# Side-chain substitutions in a minibinder against an NADPH-dependent FMN reductase

The starting design was a helical minibinder of 91 residues, modelled against an NADPH-dependent FMN reductase from Hyphomicrobiales.

Target sequence: MLRIVGVTGSVSSPSRTRAVVEATLARIGDAPDVERTLIDVAELLPWLAIRCRDEASPPILHALDAIEGADLLIVGTPVYKGSYTGMLKHLFDLLNYPALFKTPVGLIAVGGSDRHALVIEHELRPLFGFFGAKTLPTGIFLSDKTIEGGRVTDDAANARLDHLVGEAVHELDLVRLRKAKASTN

Starting binder sequence: SDESFEYKVKYMRNWSKRAFIYMGLTNKESDEILDKELGKYKEKVKKGGYTKENYEWVINRLIEEARKRIKKEENIIDLEEAVEMAKNLYQ

The two are predicted to dock like this:
């Protein structure tokens, strides 16, 4: 069983970011041996006002365990003040930093201005680089207006999302191969 | 505390096993290394306490055993990266 996990950084509901991450997970995990989990920061807010993992309640522990156990991670955030959300950062502050060693991570950002398009390279990729993650080469910046009813409506945006999905599926195939090889004598 | 140390050992075991599998070791090879070396580590800590020296000793033991079993050069580089991250975990 392969485990893929989405993490969404919006602090409010409903969320266009969440819809895109869920749809992306569904496309990547379209296989019977894949289990999908979504960790939504907006749902965790009642329990996130803690200083360290030792203070974490069961909902936060479940979220951290899911992230740490992921074979692949898709992280999506709206752009707040030129970056990922502060509450997304705080959730990751609770994670042990080597937990994501060589974990494939897809990066998605949703914003209202083209000047935020570099948030993937300037904010998200360095964060996951600190964790030792294998961030996927295709990062996705989406304008709010390219998302309607939870669907990406722009052809160029969909083509880039197709590339991210292909990269993610390839990484999952490598994980599947490594797990099969590990099970041999 | 003892509970804190048991958590640290469990975390170290789980993380190290994922890294070993990534580097091409089998489940059997990984479990044999981890059971043996973490057993020794627990005894060292029981005698001499949870110290940076004892922590680095077990990291070096795990590396030495994993290196003997890694076949691809690229996974040697990955092992060296994992070692650096693991040594920075001590608290």
């Amino acid at each position: 069983m392969l485990r893929i996990v989405g993490v969404t950084g919006s602090v409010s509901s409903p969320s266009r970011t969440r819809a895109v991450v869920e749809a992306t997970l569904a496309r990547i995990g379209d296989a019977p041996d894949v289990e999908r989990t979504l960790i939504d920061v907006a749902e965790l807010l009642p329990w996130l006002a803690i200083r360290c993992r030792d203070e974490a309640s069961p909902p936060i522990l479940h979220a951290l365990d899911a992230i740490e156990g992921a074979d692949l991670l898709i992280v999506g955030t709206p752009v707040y003040k030129g970056s990922y959300t502060g509450m997304l950062k705080h959730l990751f502050d609770l994670l042990n930093y080597p937990a994501l060693f060589k974990t494939p991570v897809g990066l998605i950002a949703v914003g209202g201005s083209d000047r935020h398009a570099l948030v993937i390279e300037h904010e998200l990729r360095p964060l996951f680089g600190f964790f030792g993650a294998k961030t996927l080469p295709t990062g996705i910046f989406l304008s709010d207006k390219t998302i309607e009813g939870g669907r990406v409506t722009d052809d160029a945006a969909n083509a880039r999302l197709d590339h991210l999905v292909g990269e993610a599926v390839h990484e999952l195939d490598l994980v599947r191969l490594r797990k099969a090889k590990a099970s041999t004598n | 505390s003892d509970e804190s140390f048991e958590y640290k050992v469990k975390y170290m075991r789980n993380w190290s096993k994922r890294a070993f599998i990534y580097m091409g070791l089998t489940n059997k090879e990984s479990d044999e290394i981890l059971d043996k070396e973490l057993g020794k580590y627990k005894e060292k800590v029981k005698k001499g306490g949870y110290t940076k020296e004892n922590y680095e000793w077990v990291i070096n033991r795990l590396i030495e055993e994993a290196r003997k079993r890694i076949k691809k050069e690229e996974n040697i580089i990955d092992l060296e990266e994992a070692v650096e991250m693991a040594k920075n975990l001590y608290q």

The binder's first and fourth helices met the target loop running from N96 to K102. Binder residues W15, A19, M23, E81, A82 and M85 gathered around the target's F101, while binder D78 and E81 formed salt bridges with target K102. Binder I21, T26 and N27 rested against A182, near the target's C terminus.

All structures here were predicted, and every outcome was computed from them rather than measured. Each variant carried substitutions in the best binder so far, the incumbent, and was compared with it.

## S4I

S4I, in the first helix, left predicted affinity essentially unchanged. Neither serine nor isoleucine kept a consistent contact with the target. Binder Y11 picked up a contact with target E68, to no evident benefit, and the starting design remained the incumbent.

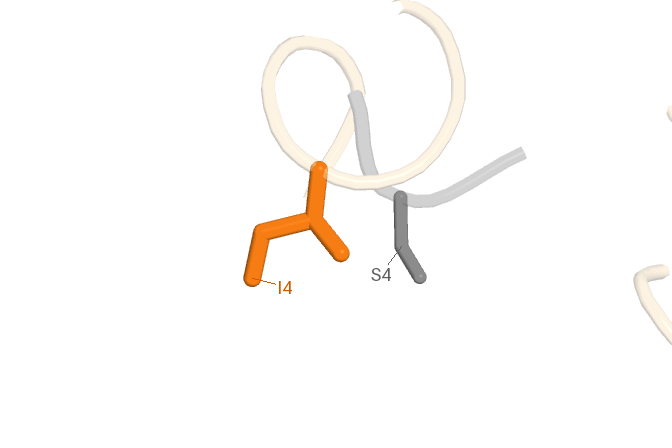
S4I is shown with the old side chain in gray and the new in orange; target residues, blue in close-ups, are too distant to appear here. These views use one predicted model apiece and draw its polar contacts as dashes; the description keeps to bonds found in a majority of the models.

## I21R

With I21R, the modelled interaction got weaker. Isoleucine in the first helix had lain against target A182, whereas the arginine variant could not be placed reliably. A long, charged side chain may be a poor partner for alanine's methyl group. I21 was kept.

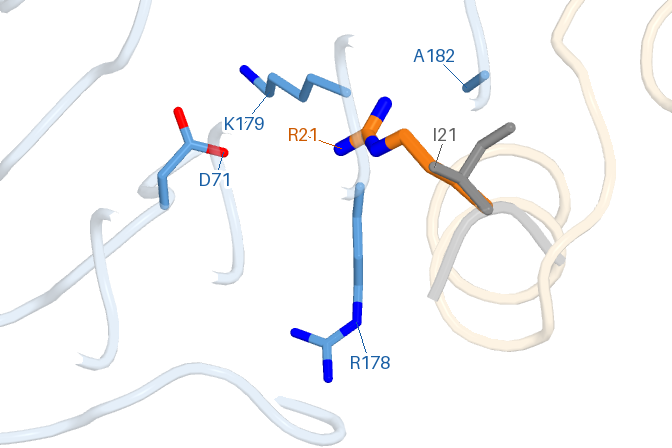
I21R is shown with target D71, R178, K179 and A182.

## N27L

N27L, in the second helix, was expected to reduce affinity sharply. Asparagine had hydrogen-bonded to the backbone of target A182 through both its main chain and its side chain. The variant had no dependable binding arrangement, possibly because leucine cannot supply the side-chain bond. N27 stayed.

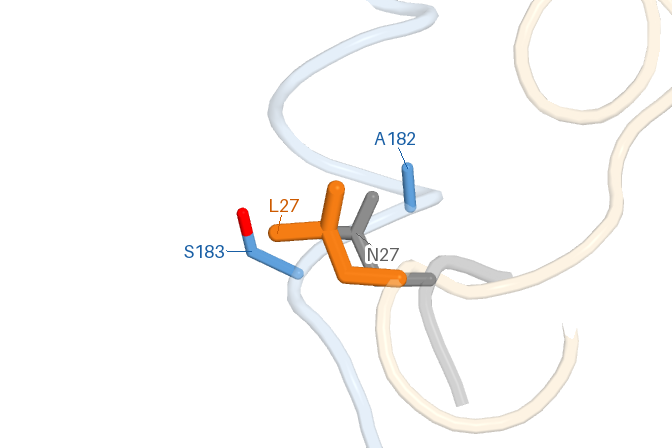
N27L is shown beside target A182 and S183.

## L89N

L89N, in the fourth helix, strengthened the modelled interaction. Leucine had packed against target Y97 and P98. Asparagine preserved that packing and added hydrogen bonds to target N96 and the backbone of Y97, suggesting that this edge of the loop suits an amide.

The first helix changed partners too. Binder R18 exchanged its hydrogen bond to the target's A99 backbone for bonds to the A70 backbone and T103, and binder Y11 met target R53. Binder W15 lost its bond to the target's P98 backbone and its contact with F101. This variant became the incumbent.

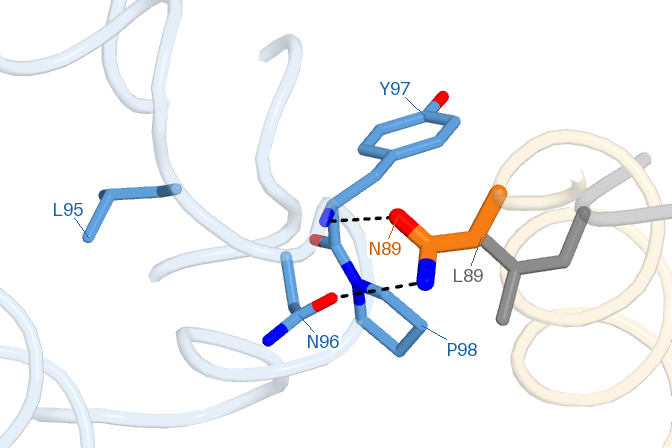
L89N is shown with target L95, N96, Y97 and P98.

## L25A

Predicted affinity fell steeply with L25A, which was not retained. Both leucine and alanine only grazed target A182, so the contacts do not explain the loss. Leucine might instead support the binder loop in which it sits.

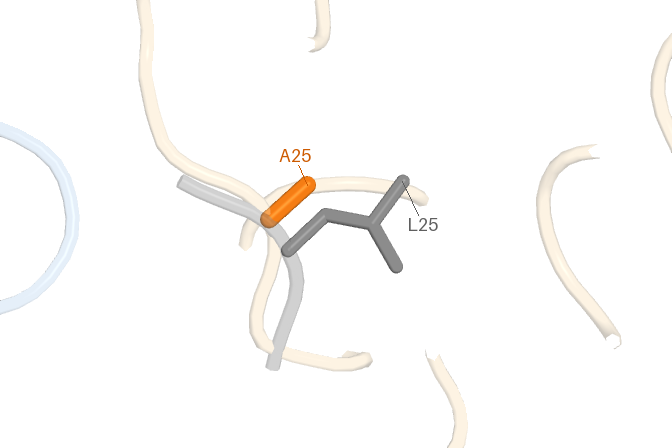
L25A is shown with no target residue near enough to draw.

## Y11D

Y11D, in the first helix, was expected to enhance affinity. Where tyrosine had leaned on target R53, aspartate formed a salt bridge with it and a hydrogen bond to target N96. Binder K10 also gained a salt bridge to target D65. These attractions apparently outweighed the cost of placing a negative charge near target D65 and E68. Y11D joined L89N in the incumbent.

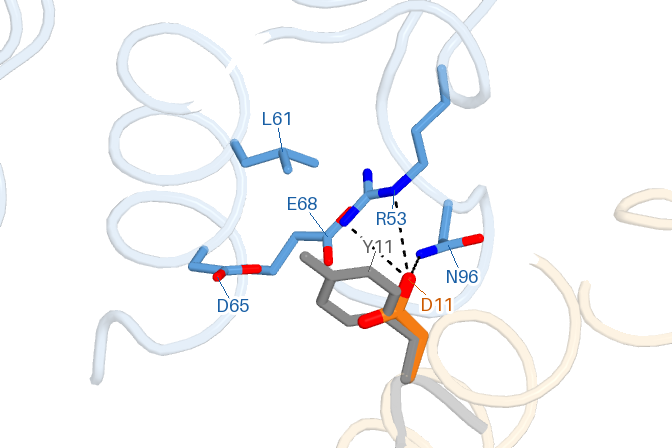
Y11D is shown among target R53, L61, D65, E68 and N96.

## N88I

N88I made no appreciable difference to the modelled interaction. Either side chain at this fourth-helix position lay against target Y97, so greater hydrophobicity seemed to add little. The incumbent kept N88.

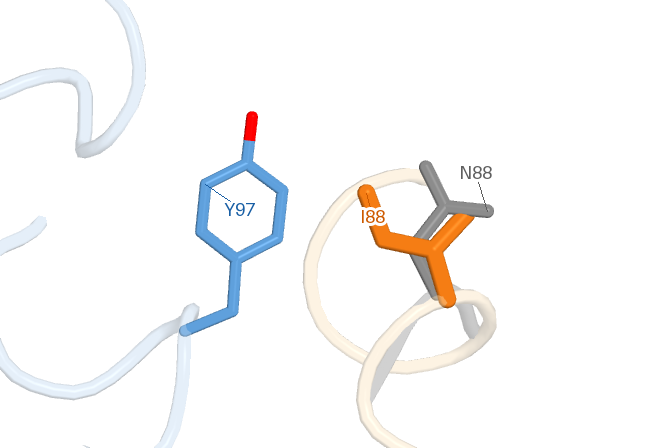
N88I is shown next to target Y97.

## T26S

Predicted affinity held steady with the loop substitution T26S. Threonine had only brushed target A182 in the incumbent, and serine settled against target N185. Threonine's methyl group thus appeared dispensable, but the incumbent was unchanged.

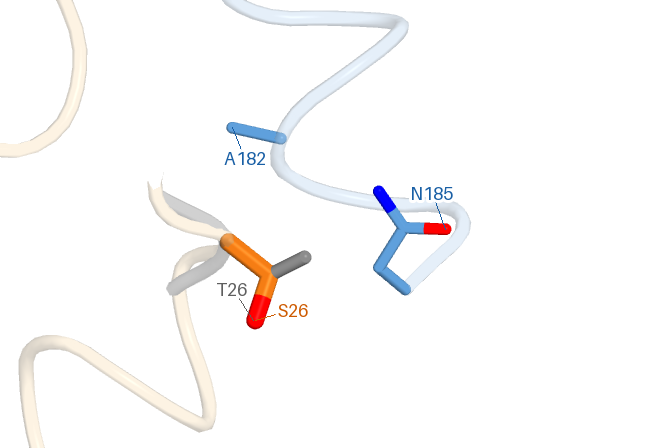
T26S is shown with target A182 and N185.

## T26I

T26I made the modelled interaction much weaker and was set aside. Isoleucine packed more fully against target A182 than threonine had, while the salt bridge between binder K10 and target D65 disappeared. Since serine was tolerated, the loop may favor a small residue with a hydroxyl group. Added nonpolar contact does not guarantee an improvement.

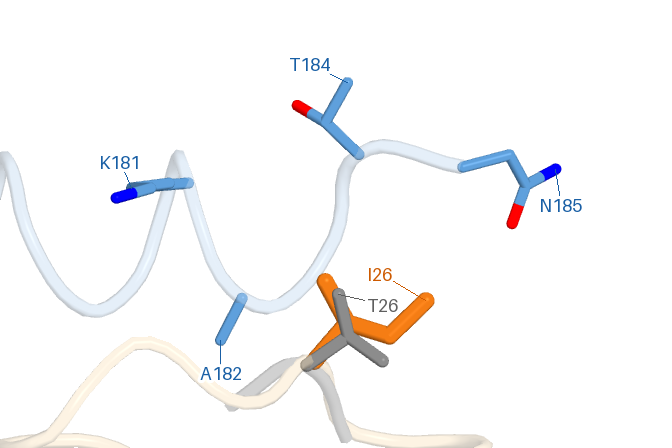
T26I is shown with target K181, A182, T184 and N185.

## Y22Q and N89T

Together, Y22Q and N89T were expected to reduce affinity greatly. Binder Y22, in the first helix, had lain against target K102 and R178, and binder N89 had hydrogen-bonded to target N96 and Y97. No reliable complex emerged for the variant. Glutamine lacks tyrosine's broad ring and threonine lacks asparagine's reach, but their effects could not be separated. Neither was carried forward.

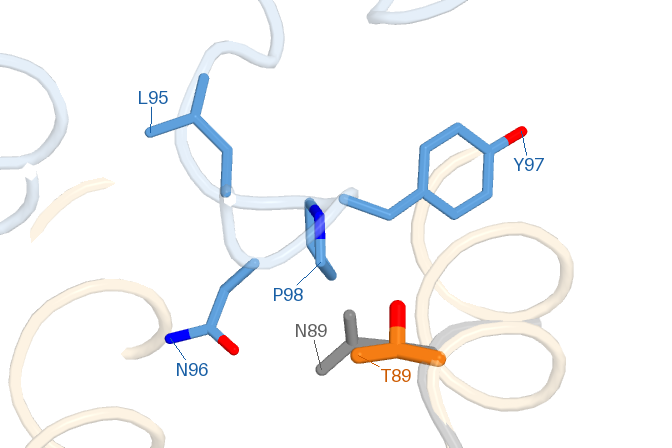
N89T is shown with target L95, N96, Y97 and P98.

## R18A

R18A lowered predicted affinity. In the incumbent, this first-helix arginine formed a salt bridge with target D71 and hydrogen bonds to target T103 and the backbones of E68 and A70. Alanine made no lasting contact, which probably accounts for the decline. Elsewhere, binder D11 gained packing against target N96, and binder M85 lost contact with target P98. R18 was retained.

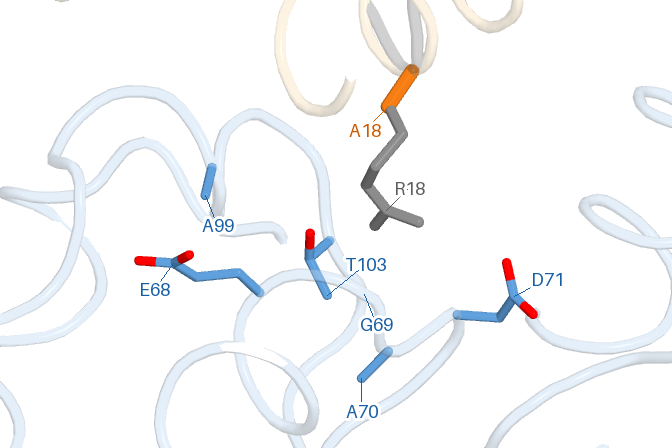
R18A is shown with target E68, G69, A70, D71, A99 and T103.

## R18T

The modelled interaction became far weaker with R18T, and the variant's position on the target was uncertain. Like alanine, threonine lacks the length and charge that the arginine's polar network seems to require. The contacts do not show why its penalty was larger. The incumbent stood.

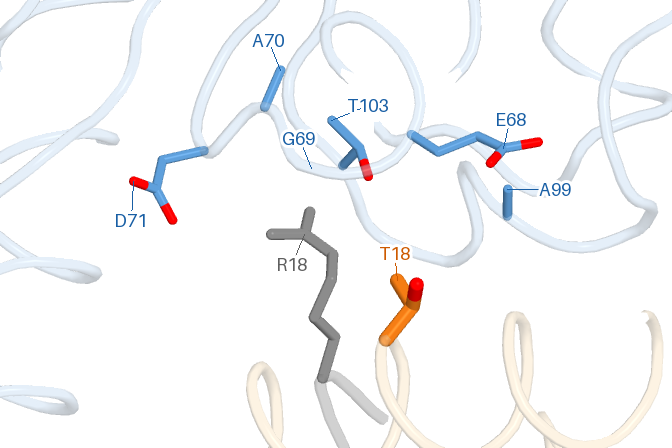
R18T is shown with target E68, G69, A70, D71, A99 and T103.

## E81N

E81N, in the fourth helix, was neutral for predicted affinity. In the incumbent, glutamate packed against target F101 but no longer bridged to target K102, which may explain why its charge was expendable. Asparagine only skimmed F101 and was not adopted.

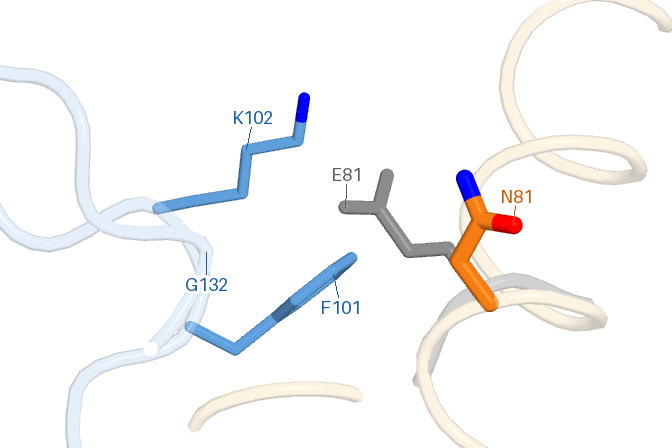
E81N is shown near target F101, K102 and G132.

## T26L

A large drop in expected affinity followed T26L. Threonine's light contact with target A182 gave way to a complex that could not be modelled with confidence. As with isoleucine, a larger, nonpolar side chain appeared to suit this loop poorly. T26 remained.

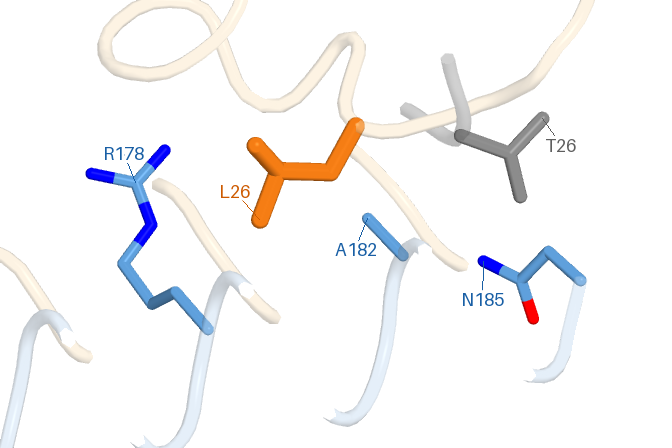
T26L is shown with target R178, A182 and N185.

## S4Y and W15D

Combining S4Y and W15D weakened the modelled interaction severely. Binder S4 hydrogen-bonded to target D54 in the incumbent, whereas tyrosine hardly touched it. Binder W15 had covered target N96, P98 and A99; aspartate hydrogen-bonded to N96 and packed only against P98.

Binder K8, K10 and D11 lost their salt bridges to target D54, D65 and R53, respectively. New polar contacts from binder Y7, N27 and E81 did not compensate. Losing the large indole ring may have unsettled the first helix, although neither substitution was tested alone. Both were dropped.

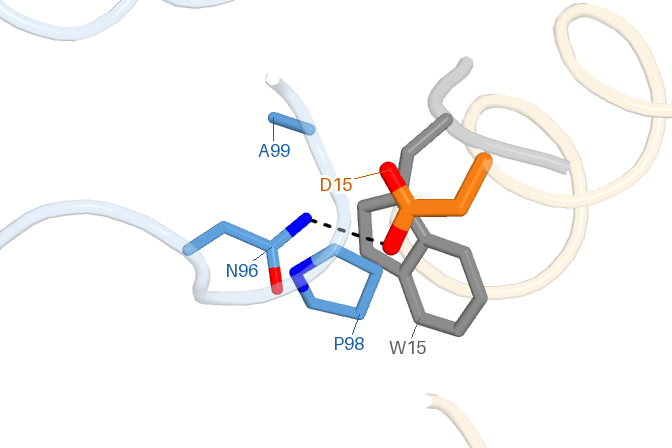
W15D is shown with target N96, P98 and A99.

## Y7R and A82F

The pairing of Y7R and A82F was expected to enhance affinity. In the first helix, tyrosine had lacked a stable partner, while arginine reached target L61. In the fourth, phenylalanine extended alanine's contact with target F101 to include P98, plausibly covering that nonpolar patch more fully. Binder K10 lost its salt bridge to target D65. Either substitution or both could explain the gain, and both entered the incumbent.

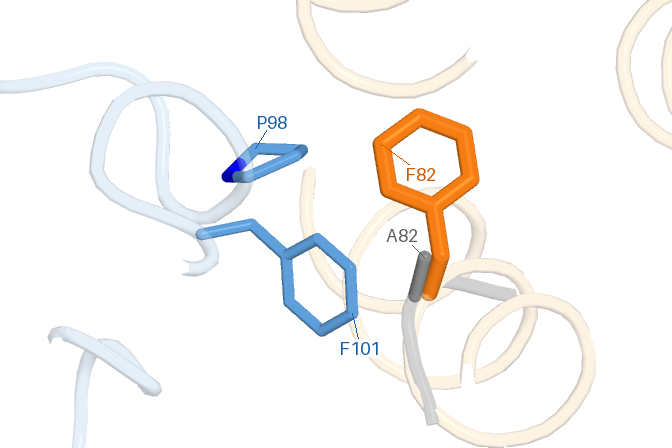
A82F is shown against target P98 and F101.

## The resulting design and what the predictions favor

The best design overall carried Y7R, Y11D, A82F and L89N. Its interface was modelled with confidence, and its predicted affinity was far higher than that of the start.

Final binder sequence: SDESFERKVKDMRNWSKRAFIYMGLTNKESDEILDKELGKYKEKVKKGGYTKENYEWVINRLIEEARKRIKKEENIIDLEEFVEMAKNNYQ

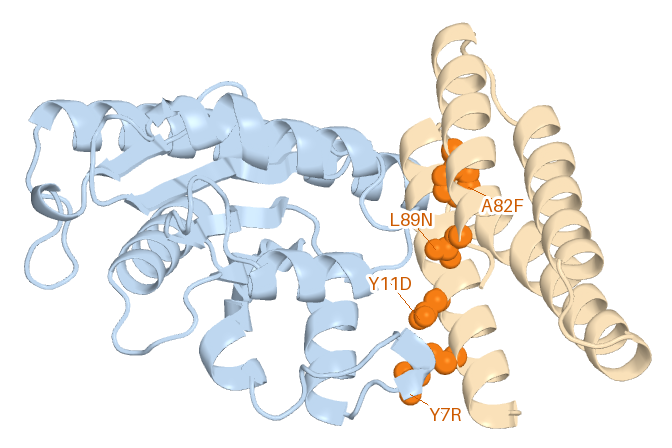
The final complex is shown with the target in pale blue, the binder in pale orange and the side chains introduced by Y7R, Y11D, A82F and L89N as orange spheres.

The predictions favor a binder that covers target P98 and F101 with large nonpolar side chains, supplied here by binder W15, M23, F82 and M85, although their individual contributions were not isolated. Around that patch they favor well-matched polar groups: aspartate at binder position 11 for target R53, arginine at 18 for target D71 and the neighboring backbone, and asparagine at 89 for target N96 and Y97.

Toward the target's C terminus, the models favor keeping binder I21, L25 and N27, probably Y22, and threonine or serine at 26. They argue against shortening binder R18 or L25, placing arginine at 21, or putting bulky nonpolar side chains at 26 or 27.